User: The target is a homeodomain-like domain-containing protein from Actinomycetes, possibly just one domain of it: MSDADLSARIRSADPAVGLRAVGALHRLAEQVEAVHVELARAEGWSWEQIGDALGVSRQSIHAKYGKGR

The starting antibody Fv is: VH: QVQLEQSGAEVKKPGSSVKVSCKASGPNSGFEVISWVRQAPGQGLEWMGRIITVRDKTNYAQKFQGRVTFTADKSTATSYMELRSLKSEDTAVYYCARYYFNPDGVSVSVWGLGTTVTVSS VL: DIVMTQSPLSLPVIPGEPASISCRSSQSLLDSDGDNALDWYLQKPGQSPQLLIYLASNRASGVPDRFSGSGSGTDFTLTISRVEAEDVGVYYCLQHLQHSSETFGGGTKLEIK

The two are predicted to dock like this:
Amino acid sequence: MSDADLSARIRSADPAVGLRAVGALHRLAEQVEAVHVELARAEGWSWEQIGDALGVSRQSIHAKYGKGR
Amino acid sequence: QVQLEQSGAEVKKPGSSVKVSCKASGPNSGFEVISWVRQAPGQGLEWMGRIITVRDKTNYAQKFQGRVTFTADKSTATSYMELRSLKSEDTAVYYCARYYFNPDGVSVSVWGLGTTVTVSS
Amino acid sequence: DIVMTQSPLSLPVIPGEPASISCRSSQSLLDSDGDNALDWYLQKPGQSPQLLIYLASNRASGVPDRFSGSGSGTDFTLTISRVEAEDVGVYYCLQHLQHSSETFGGGTKLEIK
């Protein structure tokens, strides 16, 4: 799904279309987050540094990913 | 689901080099941390090092420093381990492995099937 | 480098009985976030290693709950509450406190008596 397609669906007057687009945005954000968290950890970033970059608490990000390496 | 496909078995003479490939397929194939681990016959697992493919950043176990080189080709999602100045003691199965987070934050461990390298005179 | 010492080297068991495997590190594996950077792997005969336990006590996806990990700092234990025939293989601990240098333990071979 292209960025242009997703942007158009966000502005749809049909709530079914708009809500599915919000769901797609959440899945995309989670995928991109997981990739960059992996990279940051491999580069030696602390959970605090990752949290600061994402705008969330260290506790929140550590709870989500602290079950893995 | 990520899968790691390794190149086939190799027979080498002492003093030569070997280059083993590891091709990743599946989601997130452009952002990979690949570890290399070997296992000599009847022996345990031995960590050789790792590469962050998109950054071309490597860490080598001290034992292999100066003899091993990890590289990656991002266009083919393929990582390589080259071991030089081979000795009979380098006879082993060489594995590539990846540890990554799925979108739910759960760690996933994936291993290749291994590449047998035999060094004999 | 951090030295990892496993015991025992060989562990014969009767199916249905518990088993316990020890791993000891030369320095603490506790990181600044309070996690122990210690994993357990099983390598079944003829197979690649598979992750069982990560960060000392967390079961990987699909691992039966008869496997559990415990310990902190320098002393770690993998426990199998009731050994099954499919559990045979070699168990390894792995320290990954810093990504620049990781170390496997020497392995523990679990055998059916």
């Amino acid at each position: 799904m292209s960025d242009a397609d997703l942007s158009a669906r966000i502005r749809s007057a049909d709530p079914a279309v708009g809500l599915r687009a919000v769901g797609a945005l959440h899945r995309l954000a989670e995928q991109v987050e997981a990739v960059h968290v992996e990279l940051a950890r491999a580069e030696g970033w602390s959970w605090e540094q990752i949290g600061d970059a994402l705008g969330v608490s260290r506790q929140s990000i550590h709870a989500k990913y602290g079950k893995g390496r | 689901q990520v899968q790691l496909e390794q190149s086939g078995a190799e027979v080498k003479k002492p003093g030569s080099s070997v280059k083993v490939s590891c091709k990743a397929s599946g989601p997130n194939s452009g952002f990979e941390v690949i570890s290399w681990v070997r296992q000599a016959p009847g022996q345990g697992l031995e960590w050789m090092g790792r590469i962050i493919t998109v950054r071309d950043k490597t860490n080598y176990a001290q034992k292999f420093q100066g003899r091993v080189t990890f590289t990656a080709d991002k266009s083919t999602a393929t990582s390589y381990m080259e071991l030089r100045s081979l000795k009979s003691e380098d006879t082993a199965v060489y594995y590539c492995a990846r540890y990554y987070f799925n979108p739910d934050g759960v760690s996933v461990s994936v291993w290749g099937l291994g590449t047998t390298v035999t060094v004999s005179s | 480098d951090i030295v990892m010492t496993q015991s025992p080297l060989s562990l014969p068991v009767i199916p249905g009985e518990p088993a316990s495997i020890s791993c000891r590190s030369s320095q603490s594996l506790l990181d600044s976030d309070g996690d122990n950077a210690l994993d357990w792997y099983l390598q079944k005969p003829g197979q690649s290693p598979q992750l069982l336990i990560y960060l000392a006590s967390n079961r990987a996806s699909g691992v039966p709950d008869r496997f559990s990990g415990s310990g902190s700092g320098t002393d770690f234990t993998l426990t199998i509450s009731r050994v099954e025939a499919e559990d045979v293989g070699v168990y390894y601990c792995l320290q990954h406190l810093q990504h620049s240098s990781e170390t496997f333990g020497g392995g523990t071979k679990l055998e059916i008596k």

Where does it sit?

Advisor: Its heavy chain (HC) lies along the target helix spanning E30 to E43, while its light chain (LC) meets the target's W47, R58, H62 and the tail ending in R69. Numbering is sequential along each chain. Binder residues carry HC or LC, and bare names belong to the target. Every structure here is computed, as is every verdict on binding drawn from it; nothing is measured.

User: True or false: HC V33R+S107Y would boost affinity for the target.

Advisor: False; predicted affinity goes down. HC V33 originally grazes E38 and A42, and HC S107 grazes G68 and R69. The mutant cannot be placed reliably on the target, so its contacts are unknown. Both replacements add bulk and may crowd the interface, but neither is tested alone.

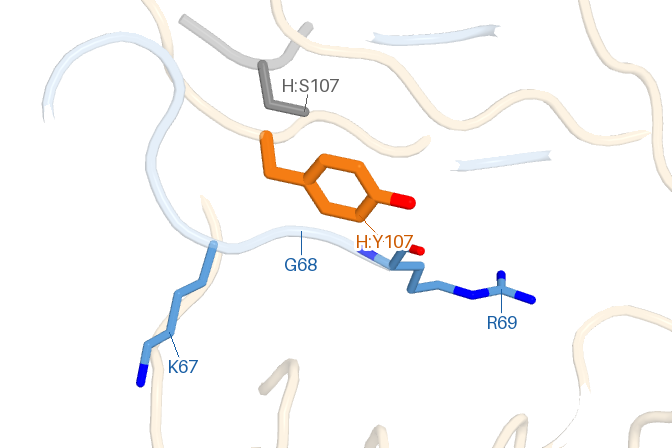
HC S107Y near the target's K67, G68 and R69, with the old side chain gray, the new one orange and target residues blue. Throughout, dashed lines are the polar contacts of just the one model drawn; some don't hold up in repeat predictions, and the text doesn't count them.

User: What happens to affinity when HC R55D and LC D31Y+D39E are introduced?

Advisor: Predicted affinity falls, again without a trustworthy pose. In the parent sequence, HC R55 forms a salt bridge with E43, LC D39 forms one with R69, and LC D31 brushes R41. An aspartate facing E43 would turn attraction into repulsion, a plausible cause, though the other replacements could contribute.

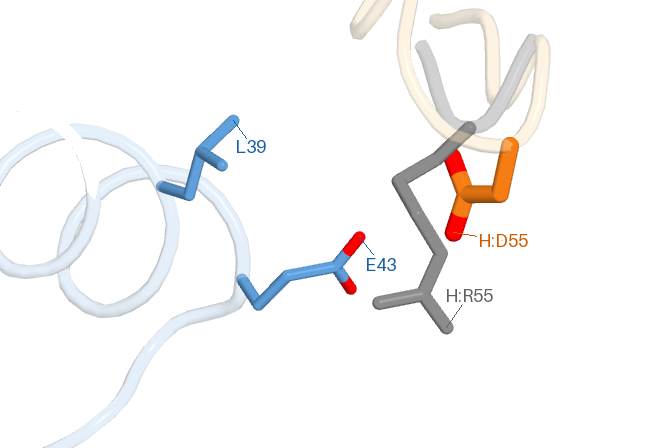
HC R55D with the target's L39 and E43.

User: Is HC Y99F a gain or a loss for binding?

Advisor: Seemingly neither; the prediction is a wash. Both rings rest against R69, suggesting that the hydroxyl adds little here. The starting design remains the parent sequence.

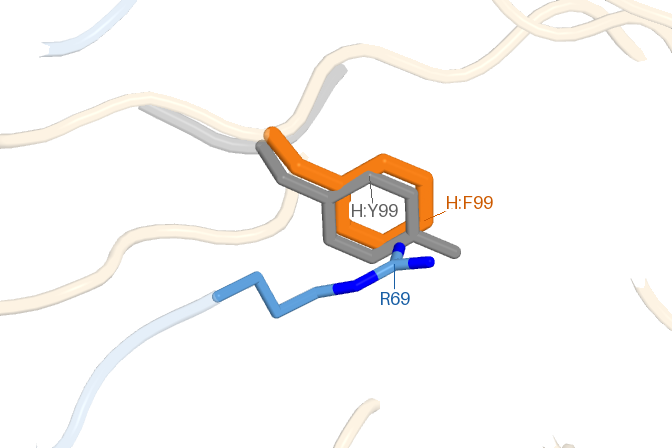
HC Y99F beside the target's R69.

User: If we swap in LC Y54L, does the binder hold on any differently?

Advisor: Yes, it is predicted to hold on far better. The tyrosine at this framework position lies against K67 and G68 and hydrogen bonds to the K67 backbone. Leucine keeps only the G68 contact, but its neighbors gain: LC L55 meets G68, HC V33 meets A42, and HC Y99 hydrogen bonds to the R69 backbone. The smaller side chain may let the target's tail settle more snugly. This mutant becomes the parent sequence.

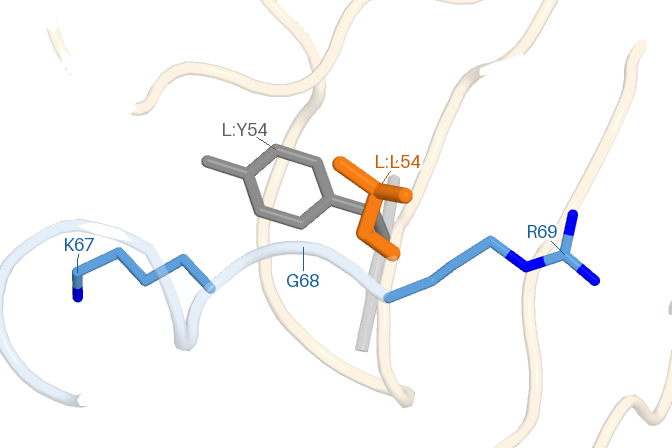
LC Y54L with the target's K67, G68 and R69.

User: True or false: HC P103W would raise affinity.

Advisor: False; predicted affinity stays level. Like proline, tryptophan lies against E30 and Q31 and keeps a backbone hydrogen bond to K64. Elsewhere, HC D104 no longer sits near the like-charged E30, and R69 trades its salt bridge with LC E102 for a hydrogen bond with LC Y41. These shifts may cancel, and the replacement is not kept.

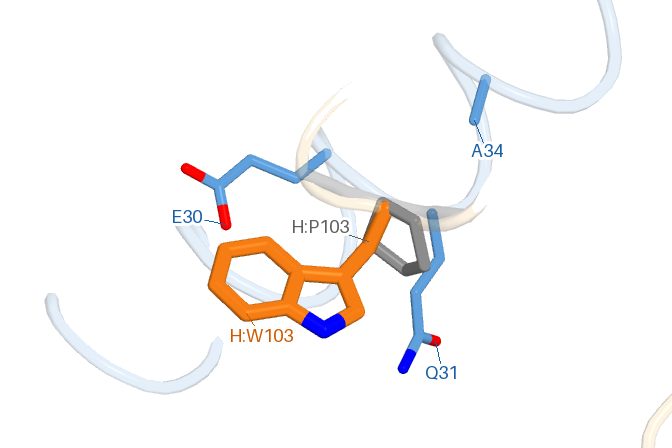
HC P103W with the target's E30, Q31 and A34.

User: What happens to affinity with HC R55K+Y99F and LC L55V?

Advisor: Predicted affinity rises, and all three are carried forward. HC K55 preserves the salt bridge with E43 and also nestles against it. HC F99 stays on R69 without the backbone hydrogen bond, and LC V55 keeps G68 while releasing K67. LC D33 gives up its salt bridge with R58 and gains a hydrogen bond to the W47 backbone. These conservative changes may refine the fit, but none can take the credit individually.

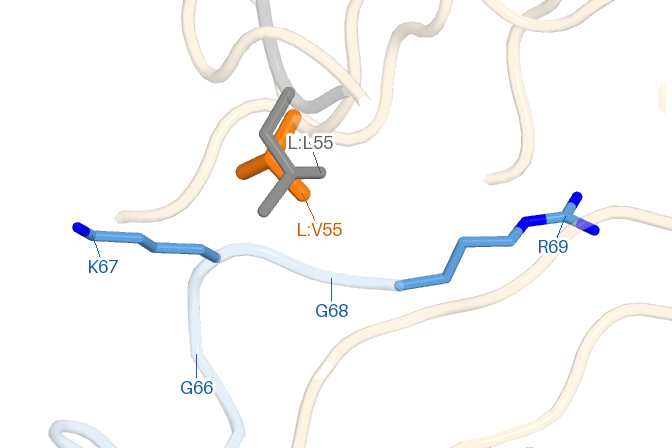
LC L55V beside the target's G66, K67, G68 and R69.

User: Do you see HC N28Y+Y100L as a gain or a loss?

Advisor: A loss, by the prediction. HC position 28 contacts V35 before and after, HC position 100 only skims E38 either way, and HC F99 even picks up G68. The contacts do not explain the drop. The ring of HC Y100 might support its own loop, but that is speculation.

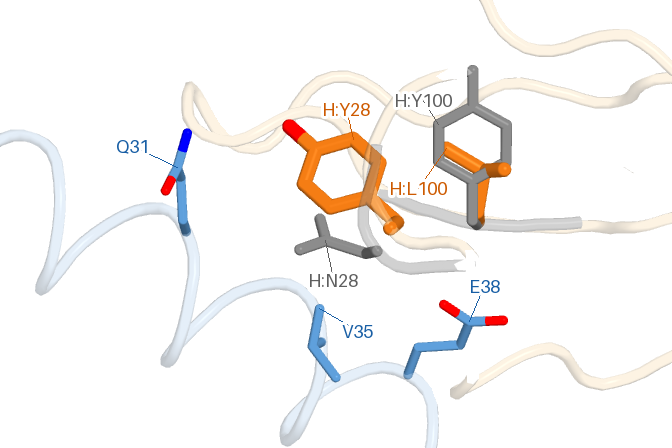
HC N28Y+Y100L with the target's Q31, V35 and E38.

User: Does swapping in LC D33V change the binder's hold?

Advisor: Yes, it loses hold in the model. The aspartate forms a salt bridge with R41, hydrogen bonds to the W47 backbone and sits against W47. Valine retains only the nonpolar contact, and HC N28 also slips off V35. Since this is a lone replacement, it suggests that the carboxylate matters beside this basic part of the target.

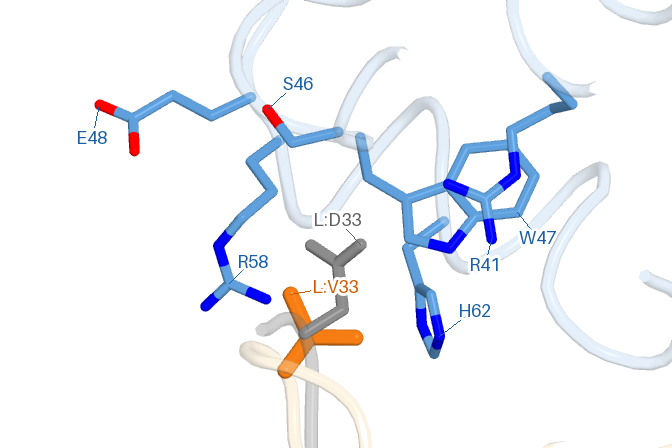
LC D33V among the target's R41, S46, W47, E48, R58 and H62.

User: True or false: HC P103A and LC D39N+L54F would boost affinity.

Advisor: False; predicted affinity goes down sharply. HC A103 only grazes the helix, losing proline's fit against E30 and Q31 and the backbone bond to K64. Neutral LC N39 loses the salt bridge with R69. LC F54 presses on K67 and G68, which leucine only brushes in this parent sequence, while LC N58 loses its hydrogen bond to the K67 backbone. LC D33 regains R58, evidently without compensating. Any of the three replacements could be costly.

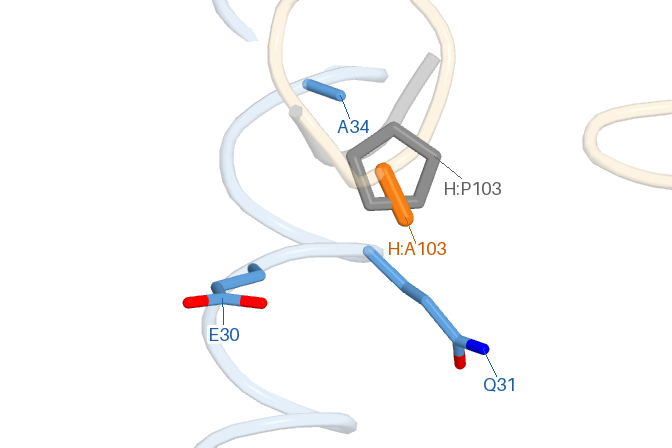
HC P103A with the target's E30, Q31 and A34.

User: What does LC H99K do to affinity?

Advisor: Predicted affinity holds steady. Histidine and lysine both lie against A42 and G44, and the added charge finds no salt bridge, which may be why it brings nothing. The parent sequence is unchanged.

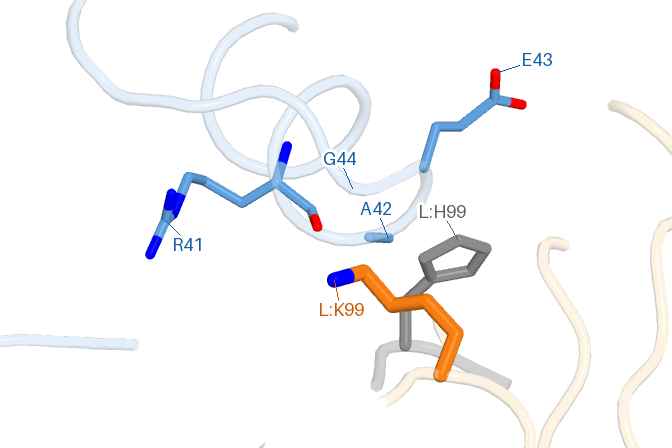
LC H99K with the target's R41, A42, E43 and G44.

User: Is HC N28F a gain or a loss?

Advisor: Apparently neither, as modelled. Phenylalanine keeps asparagine's contact with V35 and adds V32, yet is not worth keeping. A ring is thus tolerated here, so the earlier drop with HC N28Y+Y100L may stem from the tyrosine hydroxyl or from HC Y100L.

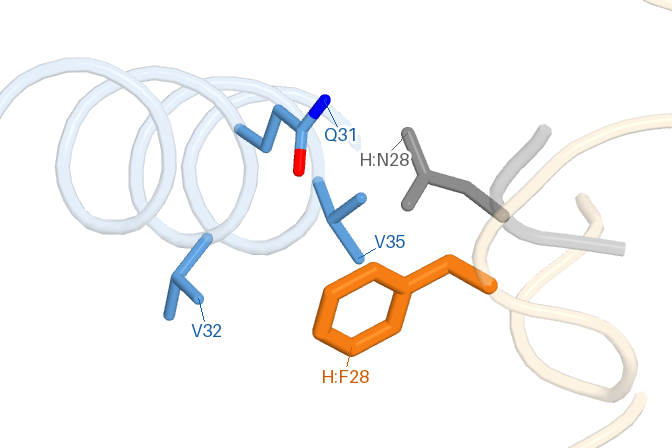
HC N28F with the target's Q31, V32 and V35.

User: If we swap in HC D56G and LC L54Y+V55L, is the hold any different?

Advisor: Yes, the predicted hold is far weaker. HC position 56 has no lasting target contact either way. The restored LC Y54 sits on G68 and hydrogen bonds to its backbone, while LC position 55 shifts from G68 to G66. R69 loses both the HC F99 ring and the LC D39 salt bridge. This fits the idea that a ring at LC position 54 displaces the tail, though the other replacements may share the blame.

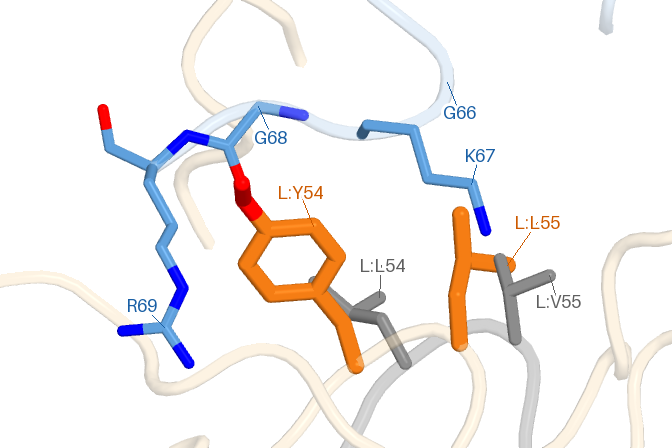
LC L54Y+V55L beside the target's G66, K67, G68 and R69.

User: True or false: HC N102L with LC H96F would boost affinity.

Advisor: True, predicted affinity goes up, making this the new parent sequence. HC L102 brushes A34, as asparagine does, and also Y65. LC F96 takes over histidine's place against R69, and LC H99 moves from G44 onto R69. A phenyl ring suits arginine's flat, charged end, and leucine may suit the nonpolar surface nearby, but their contributions cannot be separated.

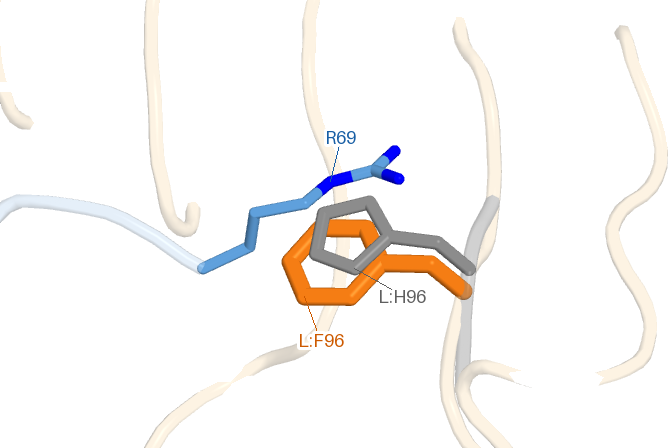
LC H96F against the target's R69.

User: What happens to affinity when HC N28F+E32N and LC H99K go in?

Advisor: Computed affinity holds steady. HC F28 reaches Q31, where asparagine now has no stable contact, and HC position 32 skims E38 in both forms. LC K99 lies on A42 and G44, giving up histidine's contacts with R41 and R69, including a hydrogen bond to the R41 backbone. Gains and losses may balance, and nothing is kept.

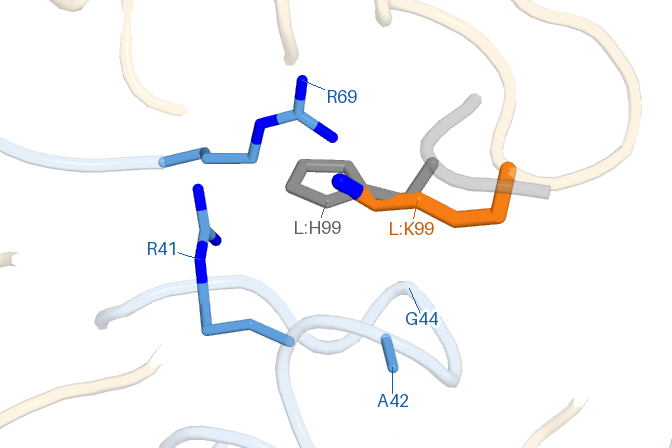
LC H99K with the target's R41, A42, G44 and R69.

User: Would you call HC F31N+R50K a gain or a loss?

Advisor: Seemingly a wash in the model, so the parent sequence stands. HC N31 abandons phenylalanine's contacts with V35 and L39, while HC K50 preserves arginine's hydrogen bond to the A42 backbone. LC H99 shifts from R41 and R69 to A42. HC E32 moves against V35 and E38, perhaps making up for the missing ring.

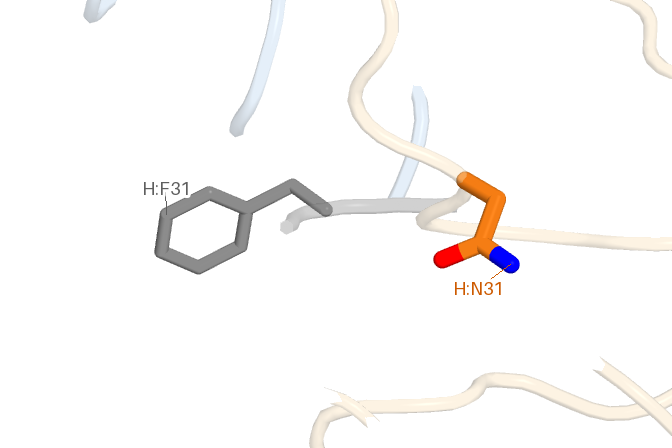
HC F31N, with the old binder laid onto the new pose and no target residue close enough to draw.

User: With just HC N28F+E32N, does the binder hold on any differently?

Advisor: Not really; the predicted hold is the same as before. HC F28 again finds Q31. HC N32 now hydrogen bonds to E38 and lies against E38 and L39, where glutamate makes only glancing contact with E38. Removing an acid near another acid sounds helpful, and the contacts do not explain why no benefit follows.

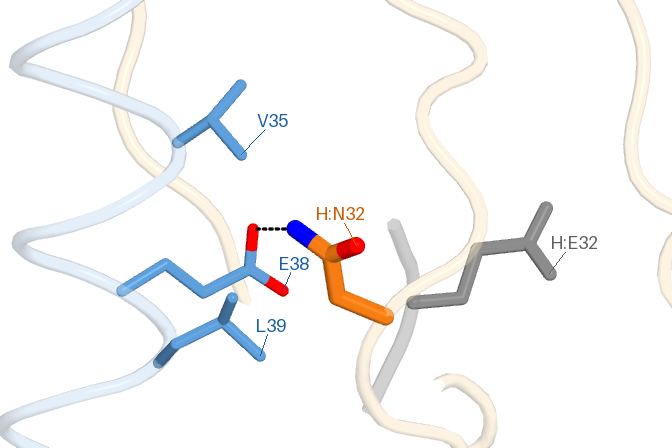
HC E32N with the target's V35, E38 and L39.

User: True or false: HC E32N alone would boost affinity.

Advisor: False; predicted affinity stays level. Asparagine again replaces the glancing contact with a hydrogen bond to E38 and a fit against E38 and L39, while HC F31 loses V35. That could be an even trade, and the replacement is not kept.

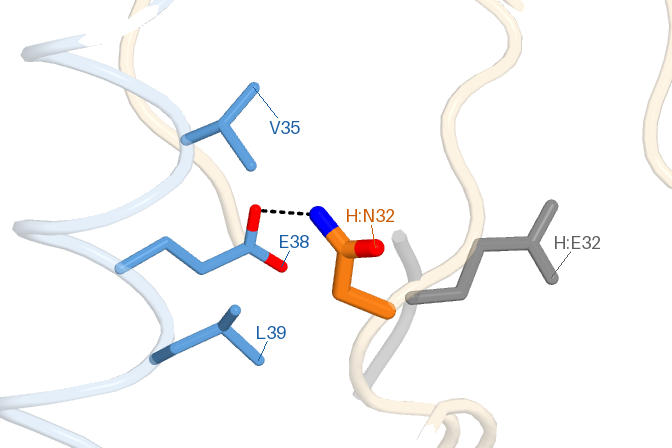
HC E32N as a lone replacement, with the target's V35, E38 and L39.

User: Which design is best overall?

Advisor: The one carrying HC R55K+Y99F+N102L and LC Y54L+L55V+H96F. It is predicted to bind far better than the starting design, with a confidently modelled interface.

Its sequence is: VH: QVQLEQSGAEVKKPGSSVKVSCKASGPNSGFEVISWVRQAPGQGLEWMGRIITVKDKTNYAQKFQGRVTFTADKSTATSYMELRSLKSEDTAVYYCARFYFLPDGVSVSVWGLGTTVTVSS VL: DIVMTQSPLSLPVIPGEPASISCRSSQSLLDSDGDNALDWYLQKPGQSPQLLILVASNRASGVPDRFSGSGSGTDFTLTISRVEAEDVGVYYCLQFLQHSSETFGGGTKLEIK

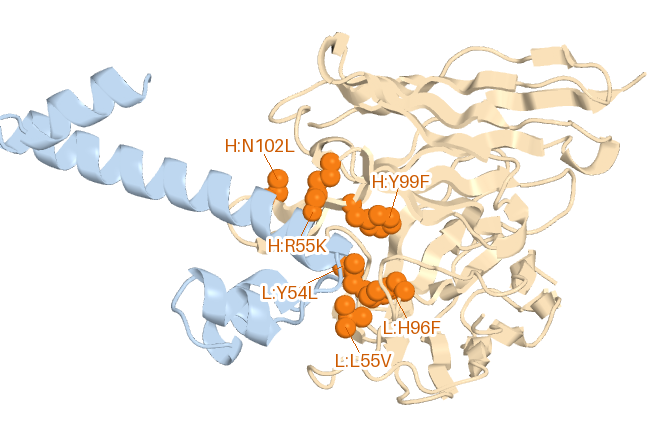
The final complex, with the target pale blue, the binder pale orange and side chains that differ from the start as orange spheres.

User: What does this target want from a binder?

Advisor: The predictions favor room for its tail. Leucine at LC position 54, beside G68, is the clearest single gain, with valine next door at LC position 55 in the best design. R69 sits among the rings of HC F99 and LC F96 and the acids LC D39 and LC E102, although those roles are less cleanly isolated.

They also favor matched charges: aspartate at LC position 33 near R41 and W47, a basic residue at HC position 55 facing E43, and HC R98 facing E38. HC F101 covers V37, E38 and Y65, while HC position 103 accepts proline or tryptophan against E30 and Q31. The tested replacements at HC positions 28 and 32 and LC position 99 bring no predicted gain.

Avoid an aromatic ring at LC position 54 and a nonpolar substitute for LC D33. On evidence from combined replacements only, be wary of an acid facing E43, of altering LC D39, of shrinking HC P103, and of adding bulk at HC positions 33 and 107.